# Designing a minibinder against subtilisin inhibitor 1

The target is subtilisin inhibitor 1, a small protease inhibitor from flowering plants. The site in question consists of short strands and neighboring loops, and the binder is a 90-residue protein of helices and strands.

Target sequence: MTEENRQFRQSHRTELGGDEERRALKNAWPEVVGLTAEDAEKRIKEDKPEAHVQVVPPNHFVTADYNEGRVRIFINLSGRVLKAPVIG

Starting binder: SEAEMVEMVKYIESDPEVRRLLAELASYQGGRPKGEYTKERFDKIFEIGDKLKEQVRSLGFEAEIEYILAEDESGDYLTADIAVKARPLQ

Backbone model:
């Protein structure tokens, strides 16, 4: 019996689990850094199909608000993801 | 160049009025129940966008406000997103 199994049981606050709970907990995609915006969007939508993806090129600026349904992808001029996209 | 674009954005974002307008805008936009997006709220968002465009122009740049509206699958939740594209004036 691993420590991971006991921690999971102790931290369980709801009676629901599985893929839906896992997706609700994921809030960042560090694995897409360096990909094209297109590939990053595809990967993000595999985890969060309802996401409203906003691609932000270098000559754009945006608000600092929080939006649970939005994932911003900051890119360089080469079209590559600069930093881990996050929900917000 | 990319370096010039980055410096332009940093310069614009440092302007106190731009910062104030972006903070004001953040209080009106974002994801929320559809009914909270009244005509008055949209009018305010557009008004702030116009002020942003004017302020960026006063700093010597052109601005285009990108407005994005999206509904969730149920149609009960609406997301408004705004981005400002900037470029040098000619």
């Amino acid at each position: 019996m691993t420590e991971e199994n006991r921690q999971f049981r102790q931290s369980h606050r709801t009676e629901l689990g599985g893929d839906e709970e896992r997706r609700a907990l994921k809030n960042a995609w560090p694995e897409v850094v360096g990909l094209t915006a297109e590939d990053a969007e595809k990967r993000i939508k595999e985890d969060k199909p309802e996401a409203h993806v906003q691609v932000v090129p270098p000559n754009h600026f945006v608000t600092a608000d929080y939006n649970e349904g939005r994932v911003r992808i900051f890119i360089n001029l080469s079209g590559r993801v600069l930093k881990a996209p996050v929900i917000g | 160049s990319e370096a010039e674009m980055v410096e332009m954005v940093k310069y614009i974002e440092s302007d106190p009025e731009v910062r104030r307008l972006l903070a004001e805008l953040a209080s009106y936009q974002g994801g929320r129940p559809k009914g909270e997006y009244t005509k008055e709220r949209f009018d305010k968002i557009f008004e702030i966008g116009d002020k942003l465009k004017e302020q960026v122009r006063s700093l010597g740049f052109e601005a285009e406000i990108e407005y994005i509206l999206a509904e969730d699958e149920s149609g009960d939740y609406l997301t408004a997103d705004i981005a400002v594209k900037a470029r040098p004036l000619q």

Every structure and outcome here is a computed prediction, and no binding has been measured. Each mutant is made from, and compared with, the best design so far, called the working design.

## 1. D81W

Binder Asp81, in strand 3, forms a salt bridge with target Arg70. What does D81W do?

The substitution is computed to be unfavorable and is dropped. The mutant cannot be placed reliably on the target, plausibly because tryptophan removes a charge pair and adds bulk.

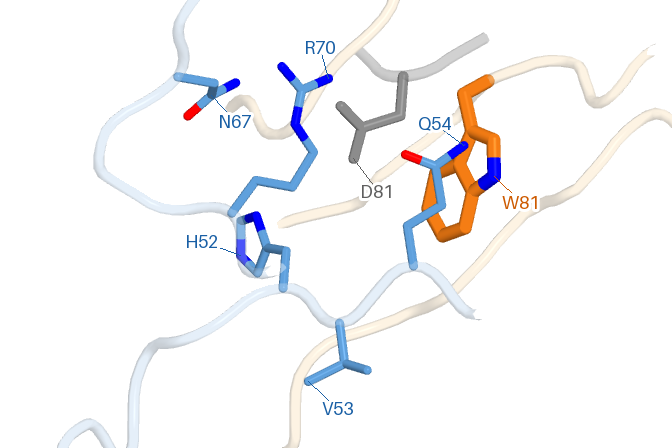
D81W near target Gln54 and Arg70, with the old side chain gray, the new one orange and target residues blue. Only one of the repeated predictions is pictured each time, with dashes for its possible hydrogen bonds; a bond that most other predictions lack is treated as absent in the text.

## 2. E71L

In strand 2, binder Glu71 only grazes target His52. How does E71L fare?

It is computed to be neutral, so glutamate stays. Leucine makes no lasting target contact, which suggests a peripheral position.

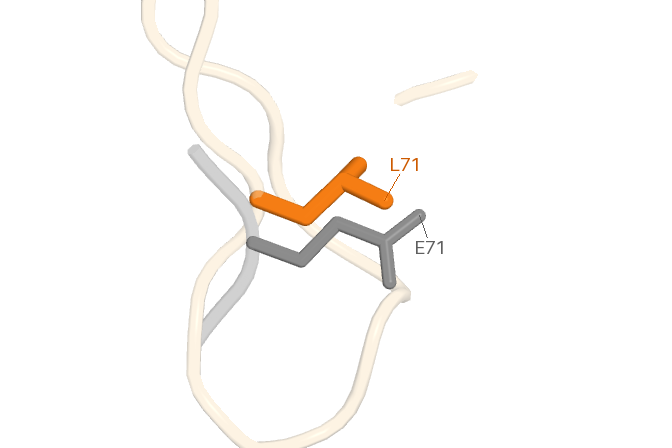
E71L, with no target residue close enough to draw.

## 3. L25F+I82V+A83I

Binder Leu25, in helix 2, rests on target Thr63. In strand 3, Ile82 and Ala83 both brush target Gln54 and Val62, the former also Thr63 and the latter His60 and Phe61. What follows from L25F+I82V+A83I?

This mutant is computed to be strongly favorable and becomes the working design. Phe25 stays on target Thr63, the Val82 backbone hydrogen-bonds to target Gln54, and Ile83 packs against target Val56 and His60. Binder Ala86 also gains contact with target Phe61. Isoleucine probably fills space that alanine leaves empty, though the three contributions cannot be separated here.

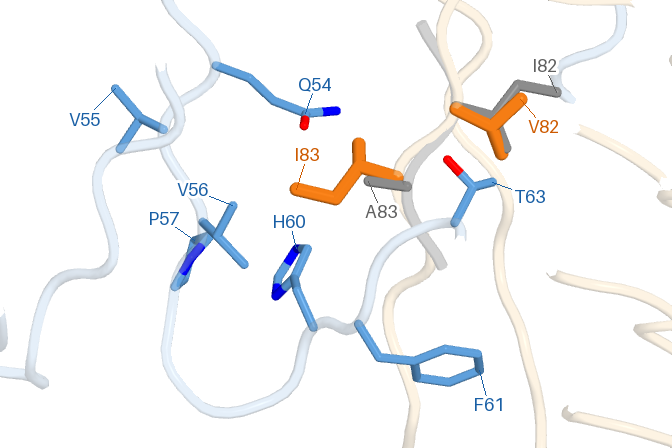
A83I and I82V beside target Gln54, Val56 and His60, with the old binder overlaid on the new pose.

## 4. F46Y+E73I+A86R

Binder Phe46, in helix 3, lies against target Arg6 and Phe8, and loop residue Glu73 skims target Thr14 and Glu15. Ala86, in strand 3, touches target Phe61 and shares a backbone hydrogen bond with target Asn59. What does F46Y+E73I+A86R do?

Together they are computed to be strongly unfavorable, and none is kept. No dependable binding arrangement emerges. A long arginine may disturb the backbone pairing, but either other substitution could be responsible.

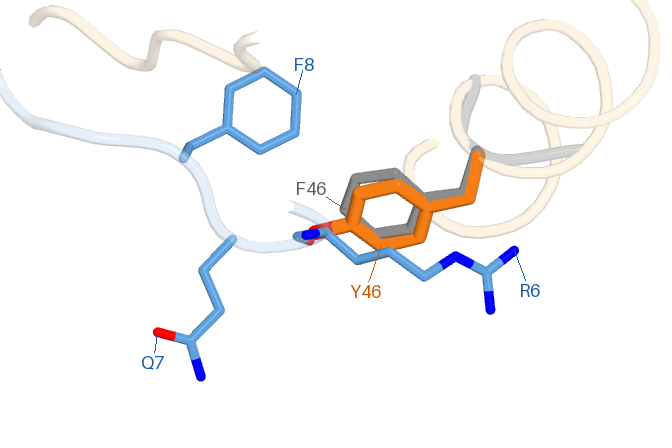
F46Y near target Arg6 and Phe8, overlaid on the earlier pose.

## 5. L22H+L52Y+E71W

Binder Leu22, in helix 2, contacts target Phe61 and Thr63. Leu52, in helix 3, just reaches that phenylalanine, and Glu71 now grazes target Gln10 and Arg13. How does L22H+L52Y+E71W compare?

The mutant is computed to be strongly unfavorable and is set aside. His22 hydrogen-bonds to the target Pro58 backbone, Tyr52 meets target Phe61, and Trp71 meets target Gln10 and His12. However, the binder shifts, and its Glu2 loses target Asn76 and Leu77. A polar histidine may suit the phenylalanine ring poorly, though it is not tested alone.

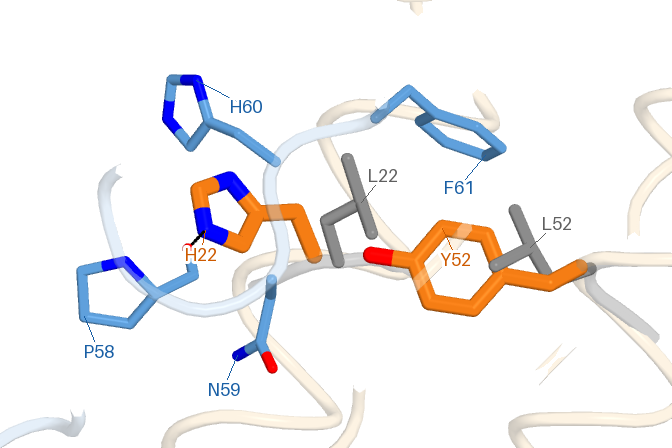
L22H and L52Y near target Pro58, Asn59 and Phe61, with the old binder overlaid on the new pose.

## 6. A70E

Binder Ala70, in strand 2, sits against target His52. What is the effect of A70E?

Computed to be favorable, it joins the working design. Glutamate keeps the contact and adds a hydrogen bond to the histidine, so a larger, polar side chain seems to suit this spot.

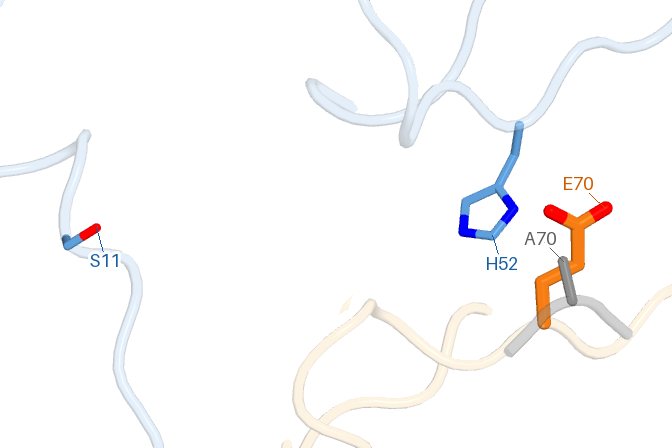
A70E beside target Ser11 and His52.

## 7. M5A

From helix 1, binder Met5 spans target Pro58, Asn59 and Leu77. What happens with M5A?

The change is computed to be unfavorable, and methionine remains. Alanine keeps the first two contacts but falls short of the leucine, probably giving up useful hydrophobic packing.

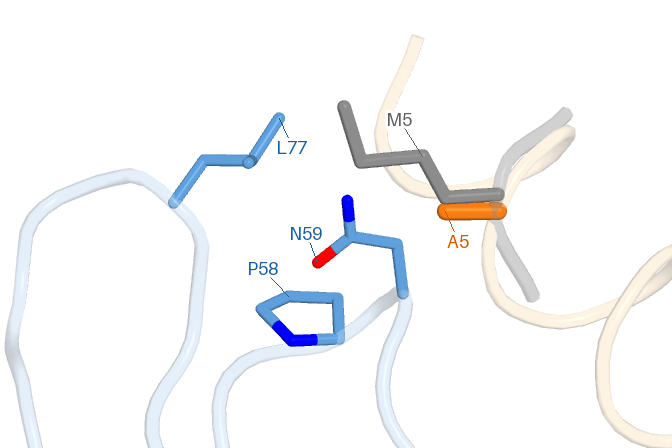
M5A with target Pro58, Asn59 and Leu77.

## 8. F25P

Binder Phe25, in helix 2, leans on target Thr63. How does F25P fare?

Proline is computed to be strongly unfavorable and is not adopted. The binder's placement becomes uncertain. Lacking a backbone amide hydrogen, proline likely distorts the helix.

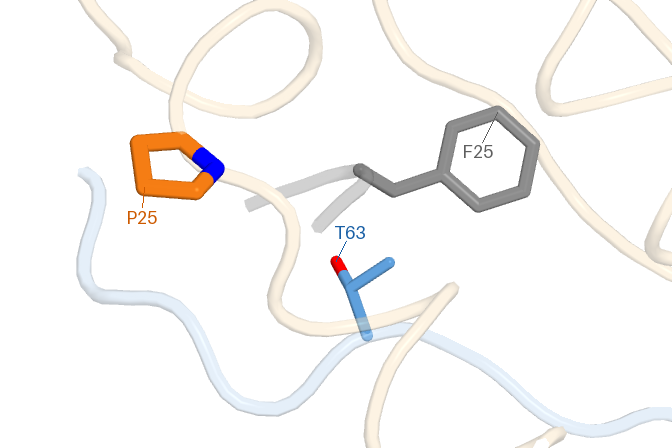
F25P near target Thr63, overlaid on the earlier pose.

## 9. E13L

Binder Glu13, in helix 1, lies against target Phe61. What does E13L bring?

This substitution is computed to be favorable and is carried forward. Leucine contacts the same ring, presumably a better match for its nonpolar surface than a charged side chain. The gain comes even though binder Phe25 and Ala26 lose contact with target Thr63 and Asp65, respectively.

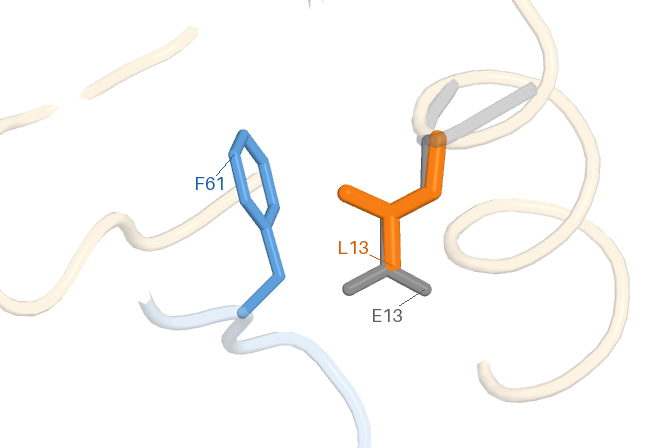
E13L beside target Phe61, with the old binder overlaid on the new pose.

## 10. E73D

Binder loop residue Glu73 sits near another negative charge, target Glu50. Does E73D matter?

The swap is computed to be neutral, leaving the working design as it is. Aspartate touches that target glutamate, but any repulsion presumably persists.

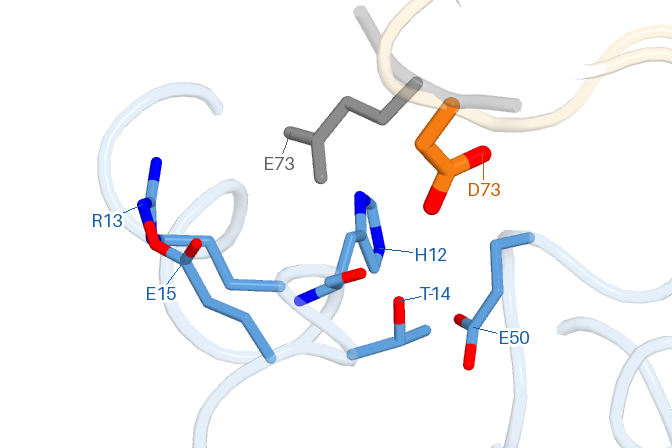
E73D near target Thr14, Glu15 and Glu50.

## 11. L69S+A86Y

Binder Leu69, in strand 2, has no regular target contact, while Ala86 pairs with the backbone of target Asn59. What comes of L69S+A86Y?

The pair is computed to be strongly unfavorable and is discarded. No reliable complex is predicted. Tyrosine could crowd the paired backbones, or serine could weaken the binder's own fold.

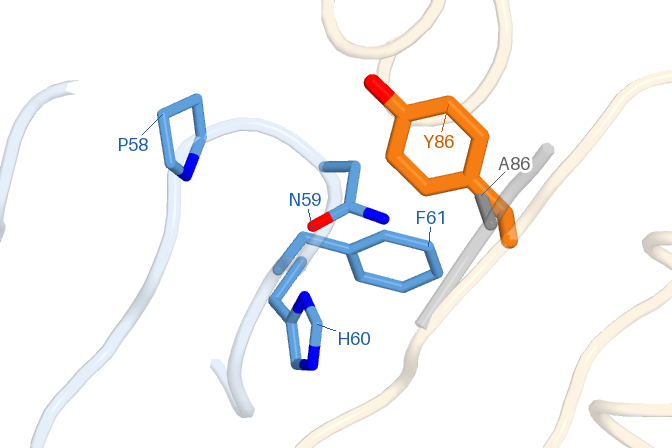
A86Y near target Asn59, His60 and Phe61.

## 12. S27K+I83A+A86V

Binder Ser27, in helix 2, has no consistent target partner. Ile83 now nestles against target Gln54, His60 and Val62, and Ala86 bonds to the target Asn59 backbone. What does S27K+I83A+A86V do?

It is computed to be strongly unfavorable, so the working design stands. Lys27 finds no partner, Val86 keeps the backbone bond and touches target Phe61, and Ala83 hardly reaches the target. Helix 2 regains some contacts, but binder Asp81 loses a hydrogen bond to target Gln54. Lost packing at position 83 is a likely contributor, though it is not isolated here.

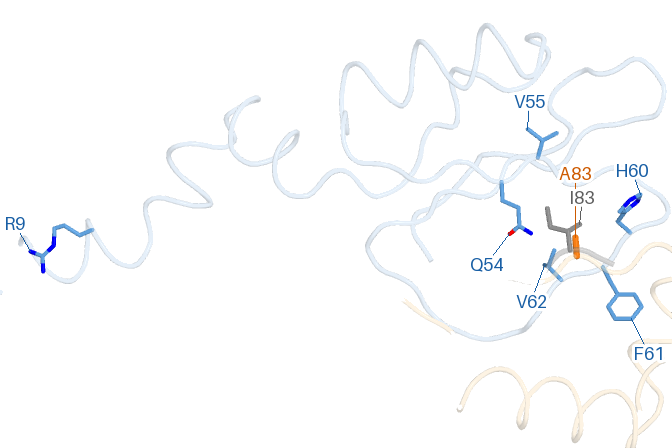
I83A among target Gln54, His60 and Val62.

## 13. I83S

With binder Ile83 against target Gln54, His60 and Val62, what does I83S do alone?

Serine is computed to be unfavorable and is dropped. It makes only glancing contacts, and the bond from binder Asp81 to target Gln54 again disappears. A small side chain apparently leaves this space underfilled.

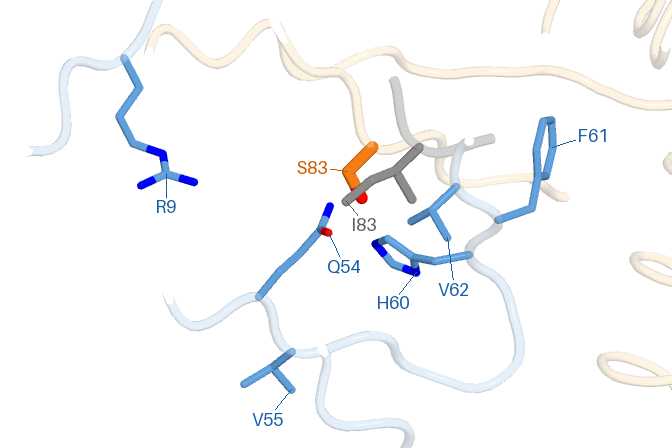
I83S among target Gln54, His60 and Val62.

## 14. I83E

What if I83E puts glutamate against those same three target residues?

The result is computed to be strongly unfavorable, and isoleucine stays. Glu83 hydrogen-bonds to target Gln54 and His60, while binder Asp81 loses its bond to that glutamine. The new bonds probably cannot repay the cost of partly burying a charge and losing nonpolar contact.

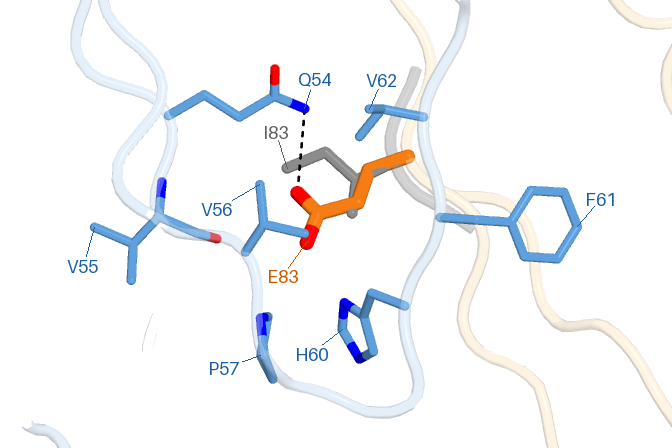
I83E near target Gln54, Val56 and His60.

## 15. Q29Y

Binder loop residue Gln29 touches and hydrogen-bonds to target Thr63. How does Q29Y compare?

Tyrosine is computed to be unfavorable and is not kept. It preserves both interactions, and target Gln54 trades its bond with binder Asp81 for one with the binder's Val82 backbone. These contacts do not clearly explain the decline.

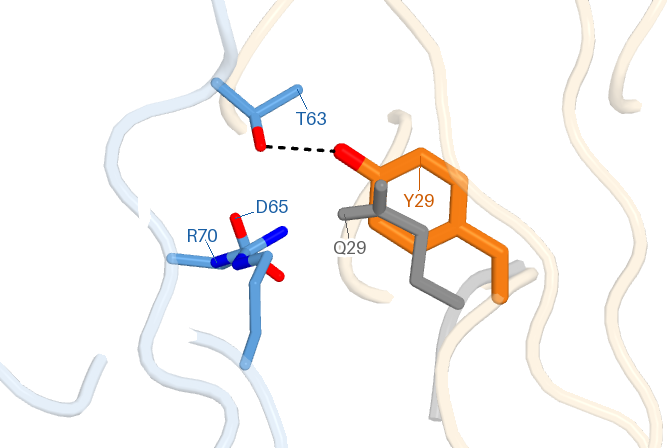
Q29Y near target Thr63, Asp65 and Arg70.

## 16. G31K+E70T

Binder Gly31, in strand 1, has no stable target contact, and Glu70 now simply rests on target His52. What is the effect of G31K+E70T?

The mutant is computed to be favorable and becomes the working design. Lys31 forms a salt bridge with target Glu68, and Thr70 stays on the histidine. Binder Asp81 gains packing against target Arg70, while binder Gln29 leaves target Thr63. The new charge pair is a plausible cause, but neither substitution is tested alone.

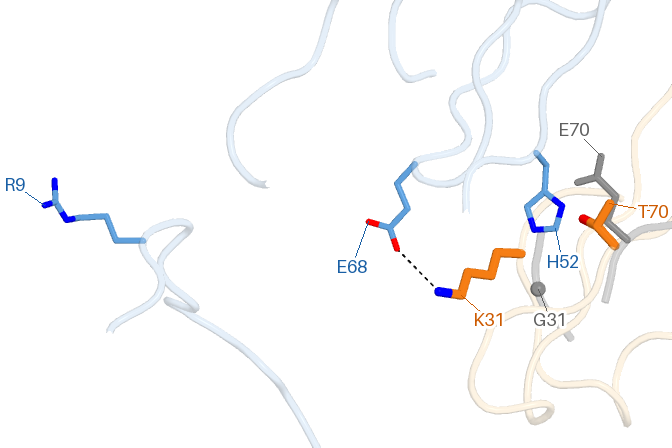
E70T and G31K with target His52 and Glu68.

## 17. I83W

Binder Ile83 now contacts target Gln54, Val56, His60 and Val62. What happens with I83W?

Tryptophan is computed to be strongly unfavorable and is rejected. The prediction settles on no trustworthy pose, suggesting that the double ring is too large for the space.

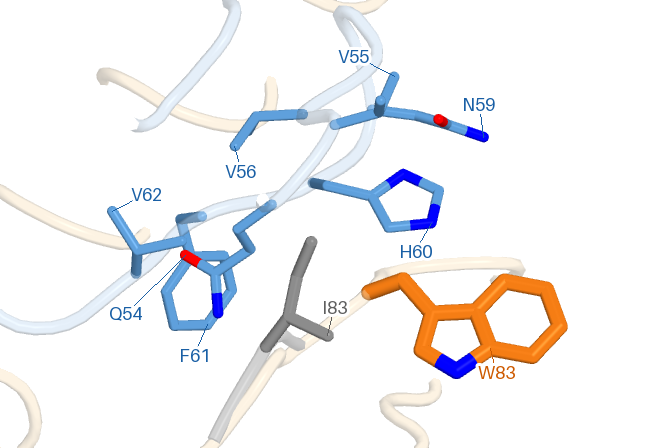
I83W near target Gln54, Val56, His60 and Val62, overlaid on the earlier pose.

## 18. E2Q+V84Y

Binder Glu2, in helix 1, touches target Pro58, Asn76 and Leu77, hydrogen-bonding to the leucine's backbone. Val84, in strand 3, packs against target Phe61 and pairs with its backbone. How does E2Q+V84Y fare?

The combination is computed to be strongly unfavorable, and neither change is kept. Tyr84 retains both interactions, but the binder shifts, Gln2 has no lasting contact, and Asp81 loses its bond to target Gln54. Either a loosened helix tip or the tyrosine's bulk could explain the movement.

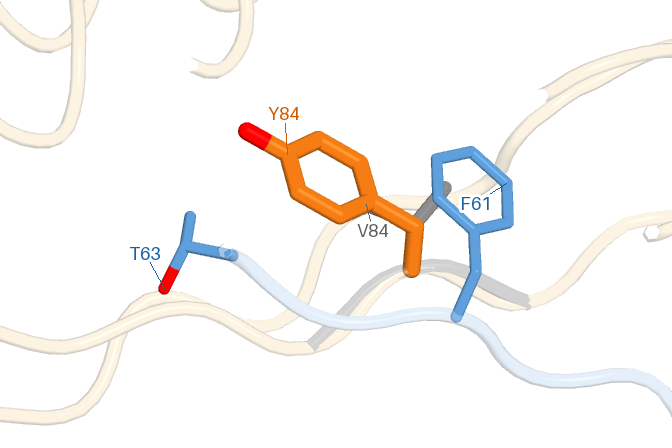
V84Y beside target Phe61 and Thr63.

## What the target wants

The best design is mutant 16, which carries E13L+L25F+G31K+A70T+I82V+A83I and is computed to be strongly favorable relative to the start.

Final binder: SEAEMVEMVKYILSDPEVRRLLAEFASYQGKRPKGEYTKERFDKIFEIGDKLKEQVRSLGFEAEIEYILTEDESGDYLTADVIVKARPLQ

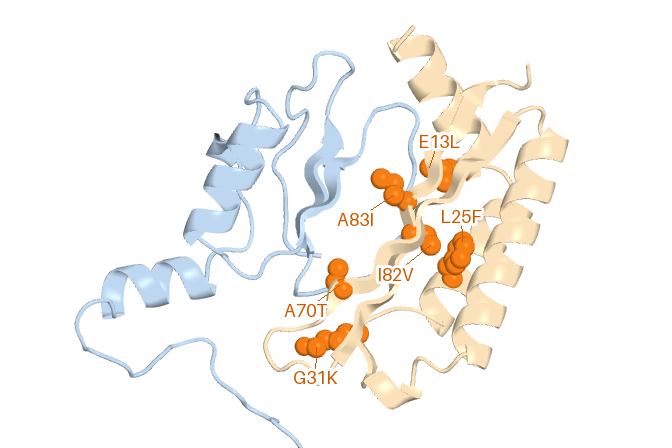
The final complex, with the target pale blue, the binder pale orange and side chains that differ from the start as orange spheres.

The predictions favor a binder strand that pairs with the target's loop, through backbone bonds from Val84 to target Phe61 and from Ala86 to target Asn59. Binder position 83 does best with a medium-sized hydrophobic side chain, isoleucine, against target Gln54, Val56, His60 and Val62. Nonpolar binder residues Ile12, Leu13, Leu22 and Leu52 surround target Phe61, and the long Met5 reaches target Leu77.

Around this core, the predictions favor complementary polar groups: binder Asp81 with target Arg70, Arg72 and Gln54, and glutamate or threonine at position 70 beside target His52. Less certainly, they favor binder Lys31 facing target Glu68 and binder Glu2 at the target Leu77 backbone.

They disfavor small, acidic or very bulky residues at binder position 83, tryptophan at 81, alanine at 5, proline at 25 and tyrosine at 29. Larger residues at 84 and 86 also look risky, though that evidence comes only from combined substitutions.